We begin with a nanobody designed against a haloacid dehalogenase family hydrolase from Lactobacillaceae. Every structure and binding outcome here is computed, and none is measured.

The target sequence: MDLTFDCYGTLLDTRAIRNWFLKISQQNNLDGQAAWHQFESWEDRLMYGEPTLPYLVLLKRNLAYIDMTLKTGTLFSDQLSQLIAAYQALEPWPEVVTTLRQLRLAGNWVILMSNSTPELMTAHLKSLGHQVDQVILPEQTGCYKPEIKFFKYAAQQVSHDHIHVAMGYWWDVIPCRKMGWPVVWINRNGLTAFADNQPTATLPNLTGLPKFIQQFSESN

The starting nanobody: DVQLVESGGGLVQPGGSLRLSCAYSGSTSDIRSIDWYRQAPGKERELVAGIYWIIGLPADSTNYADSVKGRFTISRDSAKNTVYLQMNSLKPEDTAVYYCNAEVRRNRLASDYWGQGTQVTVSS

Here is the predicted structure of the unmutated complex.
Amino acid sequence: MDLTFDCYGTLLDTRAIRNWFLKISQQNNLDGQAAWHQFESWEDRLMYGEPTLPYLVLLKRNLAYIDMTLKTGTLFSDQLSQLIAAYQALEPWPEVVTTLRQLRLAGNWVILMSNSTPELMTAHLKSLGHQVDQVILPEQTGCYKPEIKFFKYAAQQVSHDHIHVAMGYWWDVIPCRKMGWPVVWINRNGLTAFADNQPTATLPNLTGLPKFIQQFSESN
Amino acid sequence: DVQLVESGGGLVQPGGSLRLSCAYSGSTSDIRSIDWYRQAPGKERELVAGIYWIIGLPADSTNYADSVKGRFTISRDSAKNTVYLQMNSLKPEDTAVYYCNAEVRRNRLASDYWGQGTQVTVSS
Repeated sequence: MDLTFDCYGTLLDTRAIRNWFLKISQQNNLDGQAAWHQFESWEDRLMYGEPTLPYLVLLKRNLAYIDMTLKTGTLFSDQLSQLIAAYQALEPWPEVVTTLRQLRLAGNWVILMSNSTPELMTAHLKSLGHQVDQVILPEQTGCYKPEIKFFKYAAQQVSHDHIHVAMGYWWDVIPCRKMGWPVVWINRNGLTAFADNQPTATLPNLTGLPKFIQQFSESN
Repeated sequence: DVQLVESGGGLVQPGGSLRLSCAYSGSTSDIRSIDWYRQAPGKERELVAGIYWIIGLPADSTNYADSVKGRFTISRDSAKNTVYLQMNSLKPEDTAVYYCNAEVRRNRLASDYWGQGTQVTVSS
């Protein structure tokens, strides 16, 4: 079966990026959460603005807006290379590499659908133990998730019978519902889905995914 | 299916260099990676380096065993259908038969193809 995966939060533990902002804030006597909250807010505003920005350009501008908002001169802007290195050092959740290997051995095709960029993805694939067969990125689709154009591009790349797997509710579950795609929600944070936008299944992490995929394939 | 031919092995002094070649041919469009393995006498075959070409990325990804990092470099020339292993600063413990392996993913099924190997001997 073709399996499409979200990457950040789903496969890679992005809490390390939050911790990077907390560390720099602490080292400079800033509110520990302020830079992180600004980073999250500016990422969304920059990601969906005009024109559509490549992700590394978006990161650079985000750091500049953090400096402007917190009145920190160039503190964060001067650390773009270190932020890129922190992304490149992201590690998978403990169950991820083993689970992806099991899925591939069972005859599944592992495809990432990620809002990342080729420059970061090479490091991410290494962190994922090279258990990925294909990637689909904004440089191919011309847009970021949750824009439906991203999912329509991906539909041309996957078999008719495929499953999407993601932690992202707004970024992934919602557009999958619009596309009529089966979607497994990786609900690491214990959230409650909207009554009118239920995923096909919900798992707390990837551990139960191979069994679900096998049962789904046999029933369909 | 896929045929692999290793070349470039030989006898070299400690501290020397060799470049191994793995020429691949046949039904090559479904190759996803080429790995170099080595096997010393009485030892199990071990991974040395891998090069991975992932659908959707322009650049190849690479991986190395800890024992060879900084000394060995894996690369690919797709126009020649050849993967290279540049081995620098060779040590007696690098003495082994070196094999290349191709992972092919066709219709979601994995198949491995092996070359016959090339001998590398590091000795004074």

Numbering runs sequentially along each chain, without an antibody scheme. Let's look first at the nanobody's CDR2 loop. Its Ile55 forms backbone hydrogen bonds with target Asp133 and Val135, while its Ile54 and Leu57 cover a hydrophobic patch around target Leu125. Binder Tyr52 and framework Ser61 both meet target His130.

Over in CDR3, binder Glu103, Arg105 and Arg108 form salt bridges with target Arg104, Asp133 and Asp2, respectively. All swaps are in the binder, and each variant is built from and compared with the running best.

## Variant 1: Ile54Phe and Arg108Tyr

Binder Ile54 touches target Leu125 and Gln134. Arg108, besides its salt bridge, hydrogen-bonds to target Ser159 and lies against Met1, Gly107, Asn108 and Trp109. Making both aromatic is predicted to stabilize the complex, and this becomes the running best.

Phe54 now meets target Leu125, His130 and Val132. Tyr108 keeps the arginine's packing partners and hydrogen-bonds to target Asp2. Broad rings may cover these surfaces better, though we can't divide the credit.

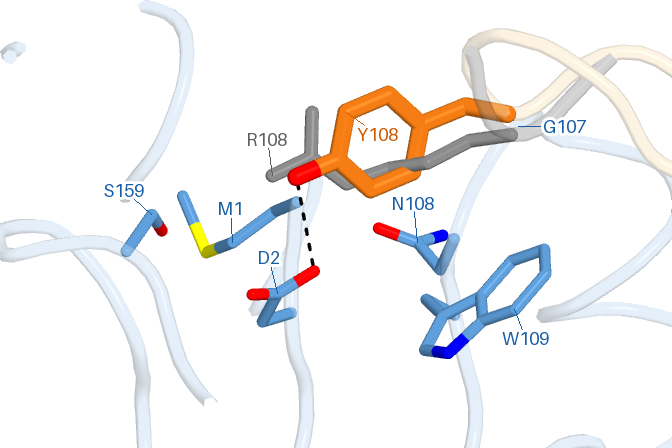
Arg108Tyr, with the old side chain gray, the new one orange, and target Met1, Asp2, Gly107, Asn108, Trp109 and Ser159 blue. These views use one predicted model apiece and draw its polar contacts as dashes; the discussion ignores those that don't recur across predictions.

## Variant 2: Tyr52Phe and Arg105Asn

Binder Tyr52 rests on target His130. Arg105 pairs with target Asp133, leans on Arg104 and Trp109, and hydrogen-bonds to the backbone of Arg104 and Asn108. With both swapped, computed binding goes down sharply.

No reliable placement emerges. Asparagine lacks arginine's reach and charge, a plausible cause, but the missing tyrosine hydroxyl could also matter.

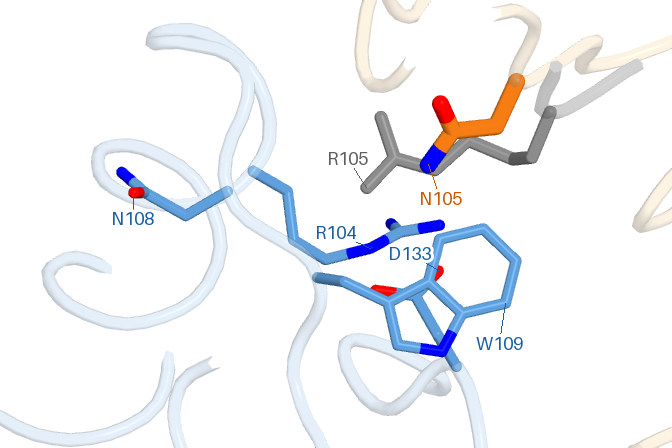
Arg105Asn beside target Arg104, Asn108, Trp109 and Asp133.

## Variant 3: Tyr108Ile

Here isoleucine replaces the binder ring that spans target Met1, Asp2 and Gly107 through Trp109. This is expected to reduce affinity greatly.

The model can't settle on a bound arrangement. A short, branched side chain probably supplies neither the flat surface nor the polar tip for target Asp2.

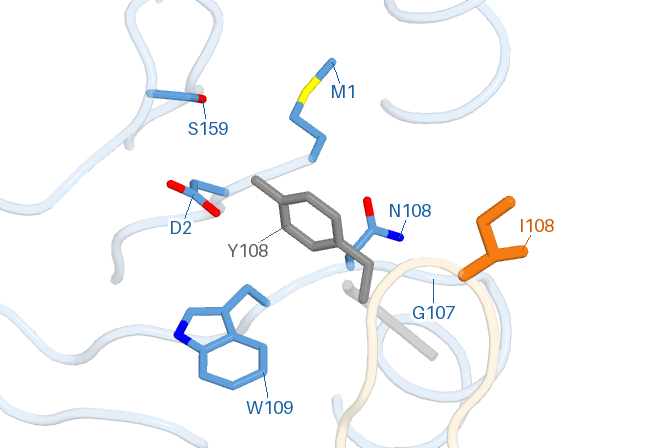
Tyr108Ile, laid onto the earlier design's pose, near target Met1, Asp2, Gly107, Asn108 and Trp109.

## Variant 4: Leu57Tyr and Tyr108Ser

Binder Leu57, which touches target Pro118 and Met121, gains a ring, while position 108 gives up its ring beside target Asp2 and Trp109. The pair is predicted to destabilize the complex.

Tyr57 extends to target Leu125, Val135 and Leu137 and hydrogen-bonds to Thr122, but Ser108 reaches only target Gly107. The loss at 108 seems to outweigh any gain at 57.

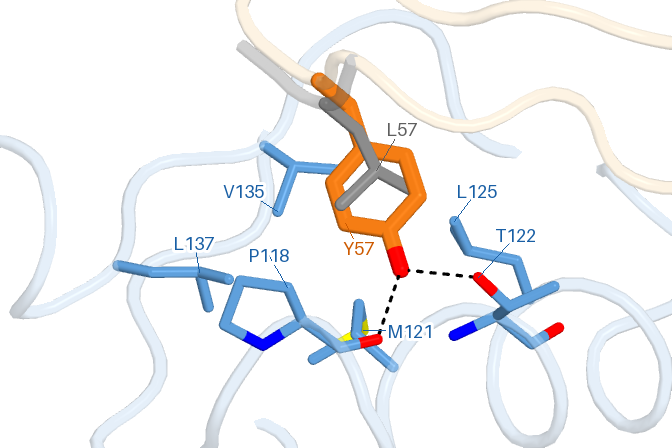
Leu57Tyr among target Pro118, Met121, Thr122, Leu125, Val135 and Leu137.

## Variant 5: Arg105Val

Now only binder Arg105 changes, the partner of target Asp133 and Trp109. Computed binding falls steeply.

There is no trustworthy pose to inspect, but the arginine is now isolated as important. Its salt bridge and hydrogen bonds likely more than repay the cost of sitting near positively charged target Arg104.

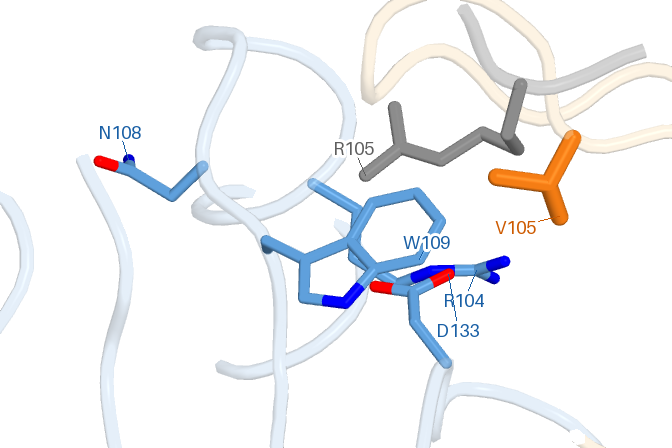
Arg105Val with target Arg104, Asn108, Trp109 and Asp133.

## Variant 6: Tyr52Leu

Leucine takes the place of the binder tyrosine lying against target His130. The prediction is a strongly destabilized complex.

The nanobody's position becomes uncertain. Hydrophobic bulk apparently isn't enough here, perhaps because the target histidine pairs better with a flat ring.

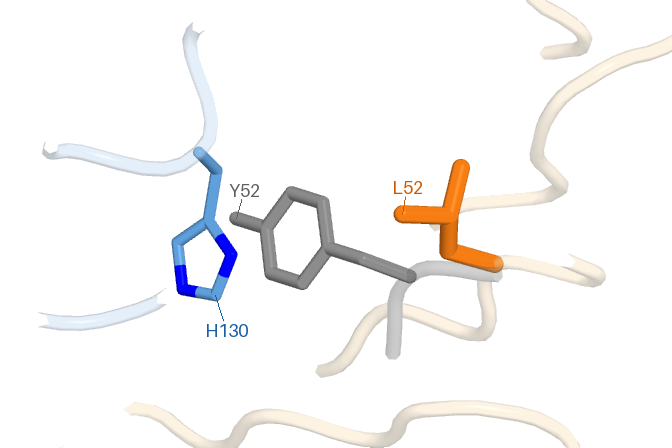
Tyr52Leu next to target His130.

## Variant 7: Arg105Ile and Tyr108Phe

These swaps remove the binder charge facing target Asp133 and the hydroxyl bonded to target Asp2. Expected affinity drops a long way.

The modelled interface shifts. Ile105 sits on target Arg104 and Leu105, Phe108 only grazes target Leu105 and Gly107, and binder Glu103 trades target Arg104 for Arg101. The lost polar groups may have held CDR3 in register.

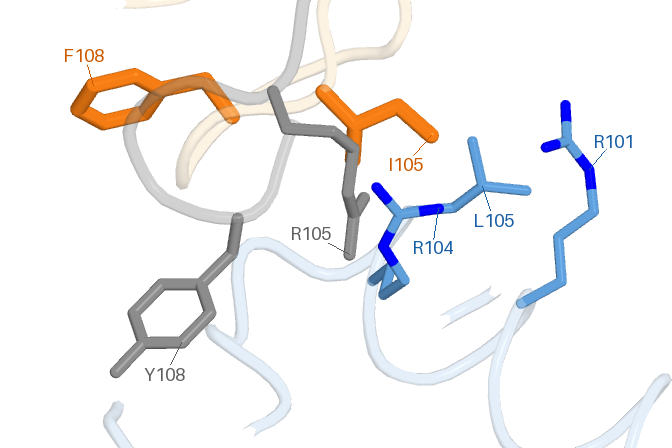
Tyr108Phe and Arg105Ile, with the old binder laid onto the new pose, near target Arg101, Arg104 and Leu105.

## Variant 8: Gly56Gln and Tyr108Lys

Binder Gly56 just brushes target Val135 and Gln140, while Tyr108 covers the patch around target Asp2. Putting in glutamine and lysine is expected to reduce affinity.

Lys108 forms a salt bridge with target Asp2 but misses Gly107 and Asn108. Gln56 bonds to the backbone of target Val135, while binder Ile55 loses its backbone bond to target Asp133. Either the thinner packing or the disturbed backbone pairing could be responsible.

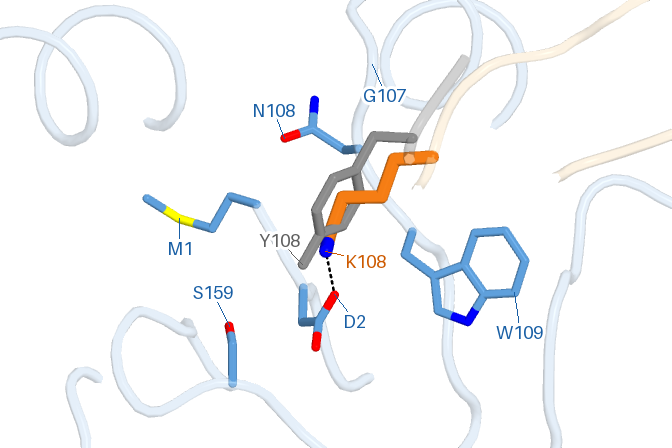
Tyr108Lys with target Met1, Asp2, Gly107, Asn108 and Trp109.

## Variant 9: Phe54Leu and Arg105Lys

Leucine replaces the binder ring on target Leu125, His130 and Val132, and lysine replaces the arginine at target Asp133. Computed binding goes down by a wide margin.

No convincing complex forms in the model. Charge alone may not substitute for arginine's flat, hydrogen-bonding head, although the swap at 54 clouds that reading.

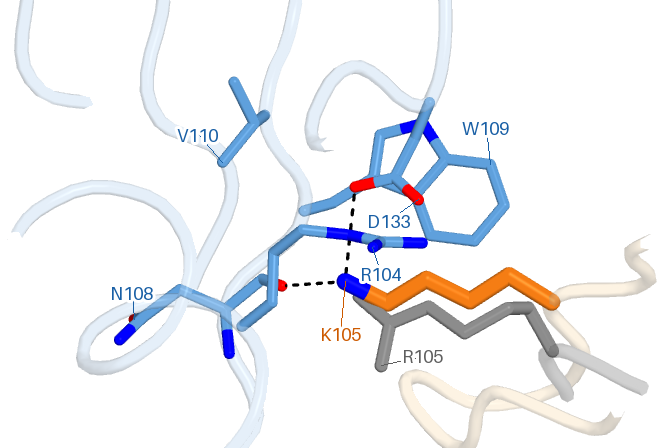
Arg105Lys near target Arg104, Asn108, Trp109, Val110 and Asp133.

## Variant 10: Ile55Val and Leu57Phe

Binder Ile55 pairs with the target backbone and touches Gln134 there, while Leu57 meets target Pro118 and Met121. Trimming one and enlarging the other is expected to enhance affinity, so both swaps join the running best.

Val55 keeps the backbone bonds and touches target Trp109. Phe57 adds target Thr122, Leu125, Val135 and Leu137, and the backbone of binder Gly56 bonds to target Gln140. The ring plausibly fills this largely hydrophobic patch more completely, but valine may contribute too.

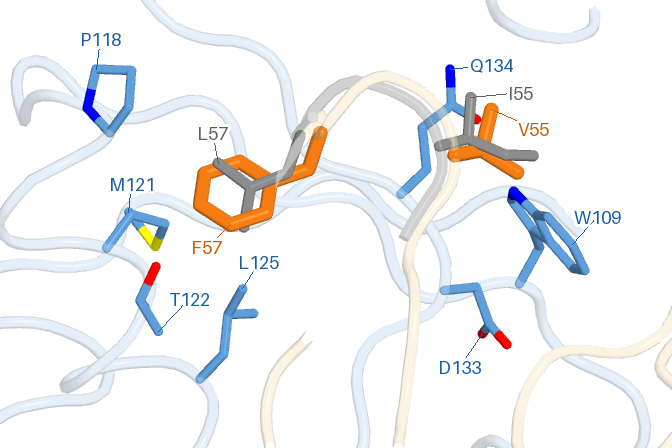
Leu57Phe and Ile55Val among target Trp109, Pro118, Met121, Thr122, Leu125, Asp133 and Gln134.

## Variant 11: Tyr52Ser and Arg105Glu

This time the binder ring at target His130 shrinks to serine, and the charge facing target Asp133 is reversed. Together they are predicted to destabilize the complex severely.

We get no dependable pose. Glutamate would likely repel the aspartate, and serine offers the histidine little surface.

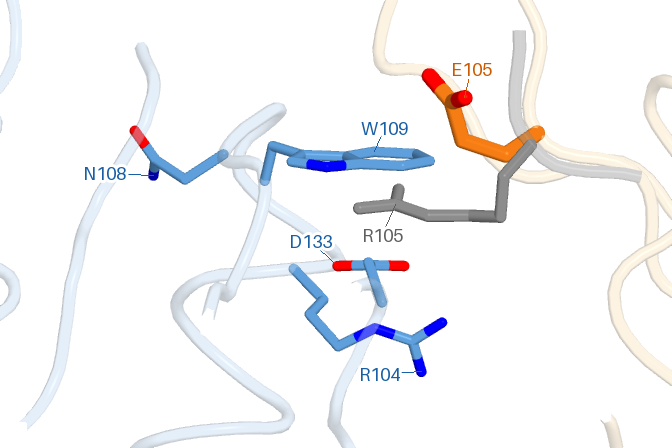
Arg105Glu, laid onto the earlier design's pose, beside target Arg104, Asn108, Trp109 and Asp133.

## Variant 12: Ala110Ile

Binder Ala110, in CDR3, has no consistent contact with the target. With isoleucine there, computed binding goes up, and the swap is carried forward.

Ile110 reaches target Arg104 and Leu105 on a helix. The larger side chain probably buries nonpolar surface that alanine leaves exposed.

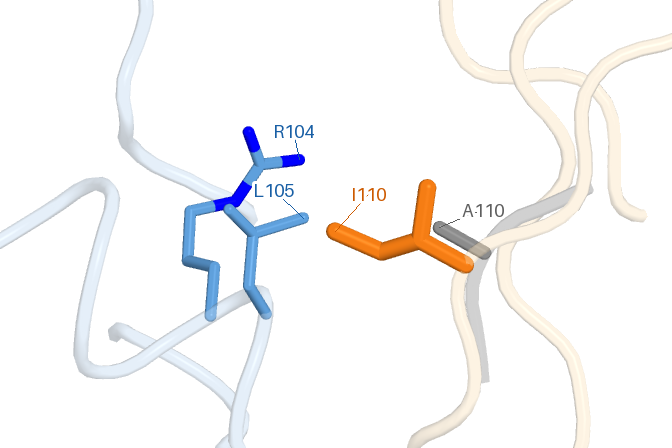
Ala110Ile beside target Arg104 and Leu105.

## Variant 13: Tyr52His

Histidine now stands in for the binder tyrosine on target His130. Predicted affinity is essentially unchanged, and the running best keeps tyrosine.

His52 both lies against target His130 and hydrogen-bonds to it, and binder Asn63 also makes contact there. Another polar aromatic ring seems able to do the same job, with no evident reward for the added contacts.

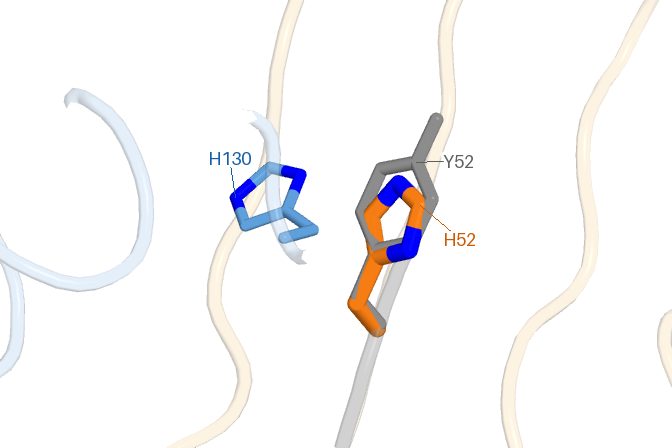
Tyr52His with target His130.

## Variant 14: Tyr52Glu

The same binder tyrosine, against target His130, becomes a flexible acid. A large loss of affinity is predicted.

The model finds no clear binding position. Since leucine also fares poorly and histidine holds level, ring shape probably matters more than polarity or hydrophobicity alone.

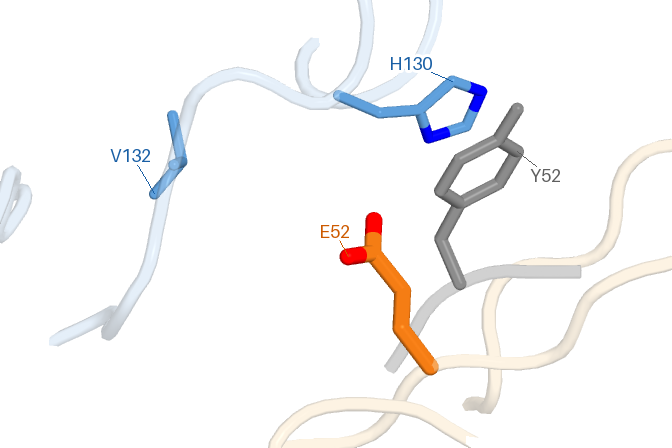
Tyr52Glu near target His130 and Val132.

## What this target wants

The overall best is variant 12, carrying Ile54Phe, Ile55Val, Leu57Phe, Arg108Tyr and Ala110Ile. Its computed binding is far better than the starting design's, and its interface is modelled with confidence.

Its sequence: DVQLVESGGGLVQPGGSLRLSCAYSGSTSDIRSIDWYRQAPGKERELVAGIYWFVGFPADSTNYADSVKGRFTISRDSAKNTVYLQMNSLKPEDTAVYYCNAEVRRNYLISDYWGQGTQVTVSS

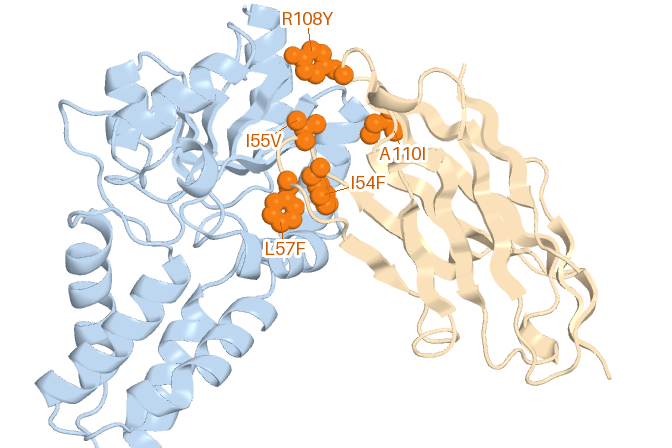
The whole final complex, with the target pale blue, the binder pale orange, and side chains that differ from the start as orange spheres.

In CDR2, the predictions favor tyrosine or histidine at 52 against target His130, and phenylalanines at 54 and 57 on the hydrophobic surface around target Leu125. Between them, Val55 and Gly56 are compatible with backbone pairing to target Asp133 and Val135. The swaps at 54, 55 and 57 were only tried in combination, so their separate contributions remain open.

In CDR3, the predictions favor Arg105 against target Asp133 and Trp109, Tyr108 with its ring and hydroxyl beside target Asp2, and hydrophobic Ile110 on target Arg104 and Leu105. Binder Glu103, never varied, supplies a salt bridge to target Arg104. The predictions argue against nonaromatic residues at binder position 52, against replacing Arg105, and against giving up the tyrosine at 108.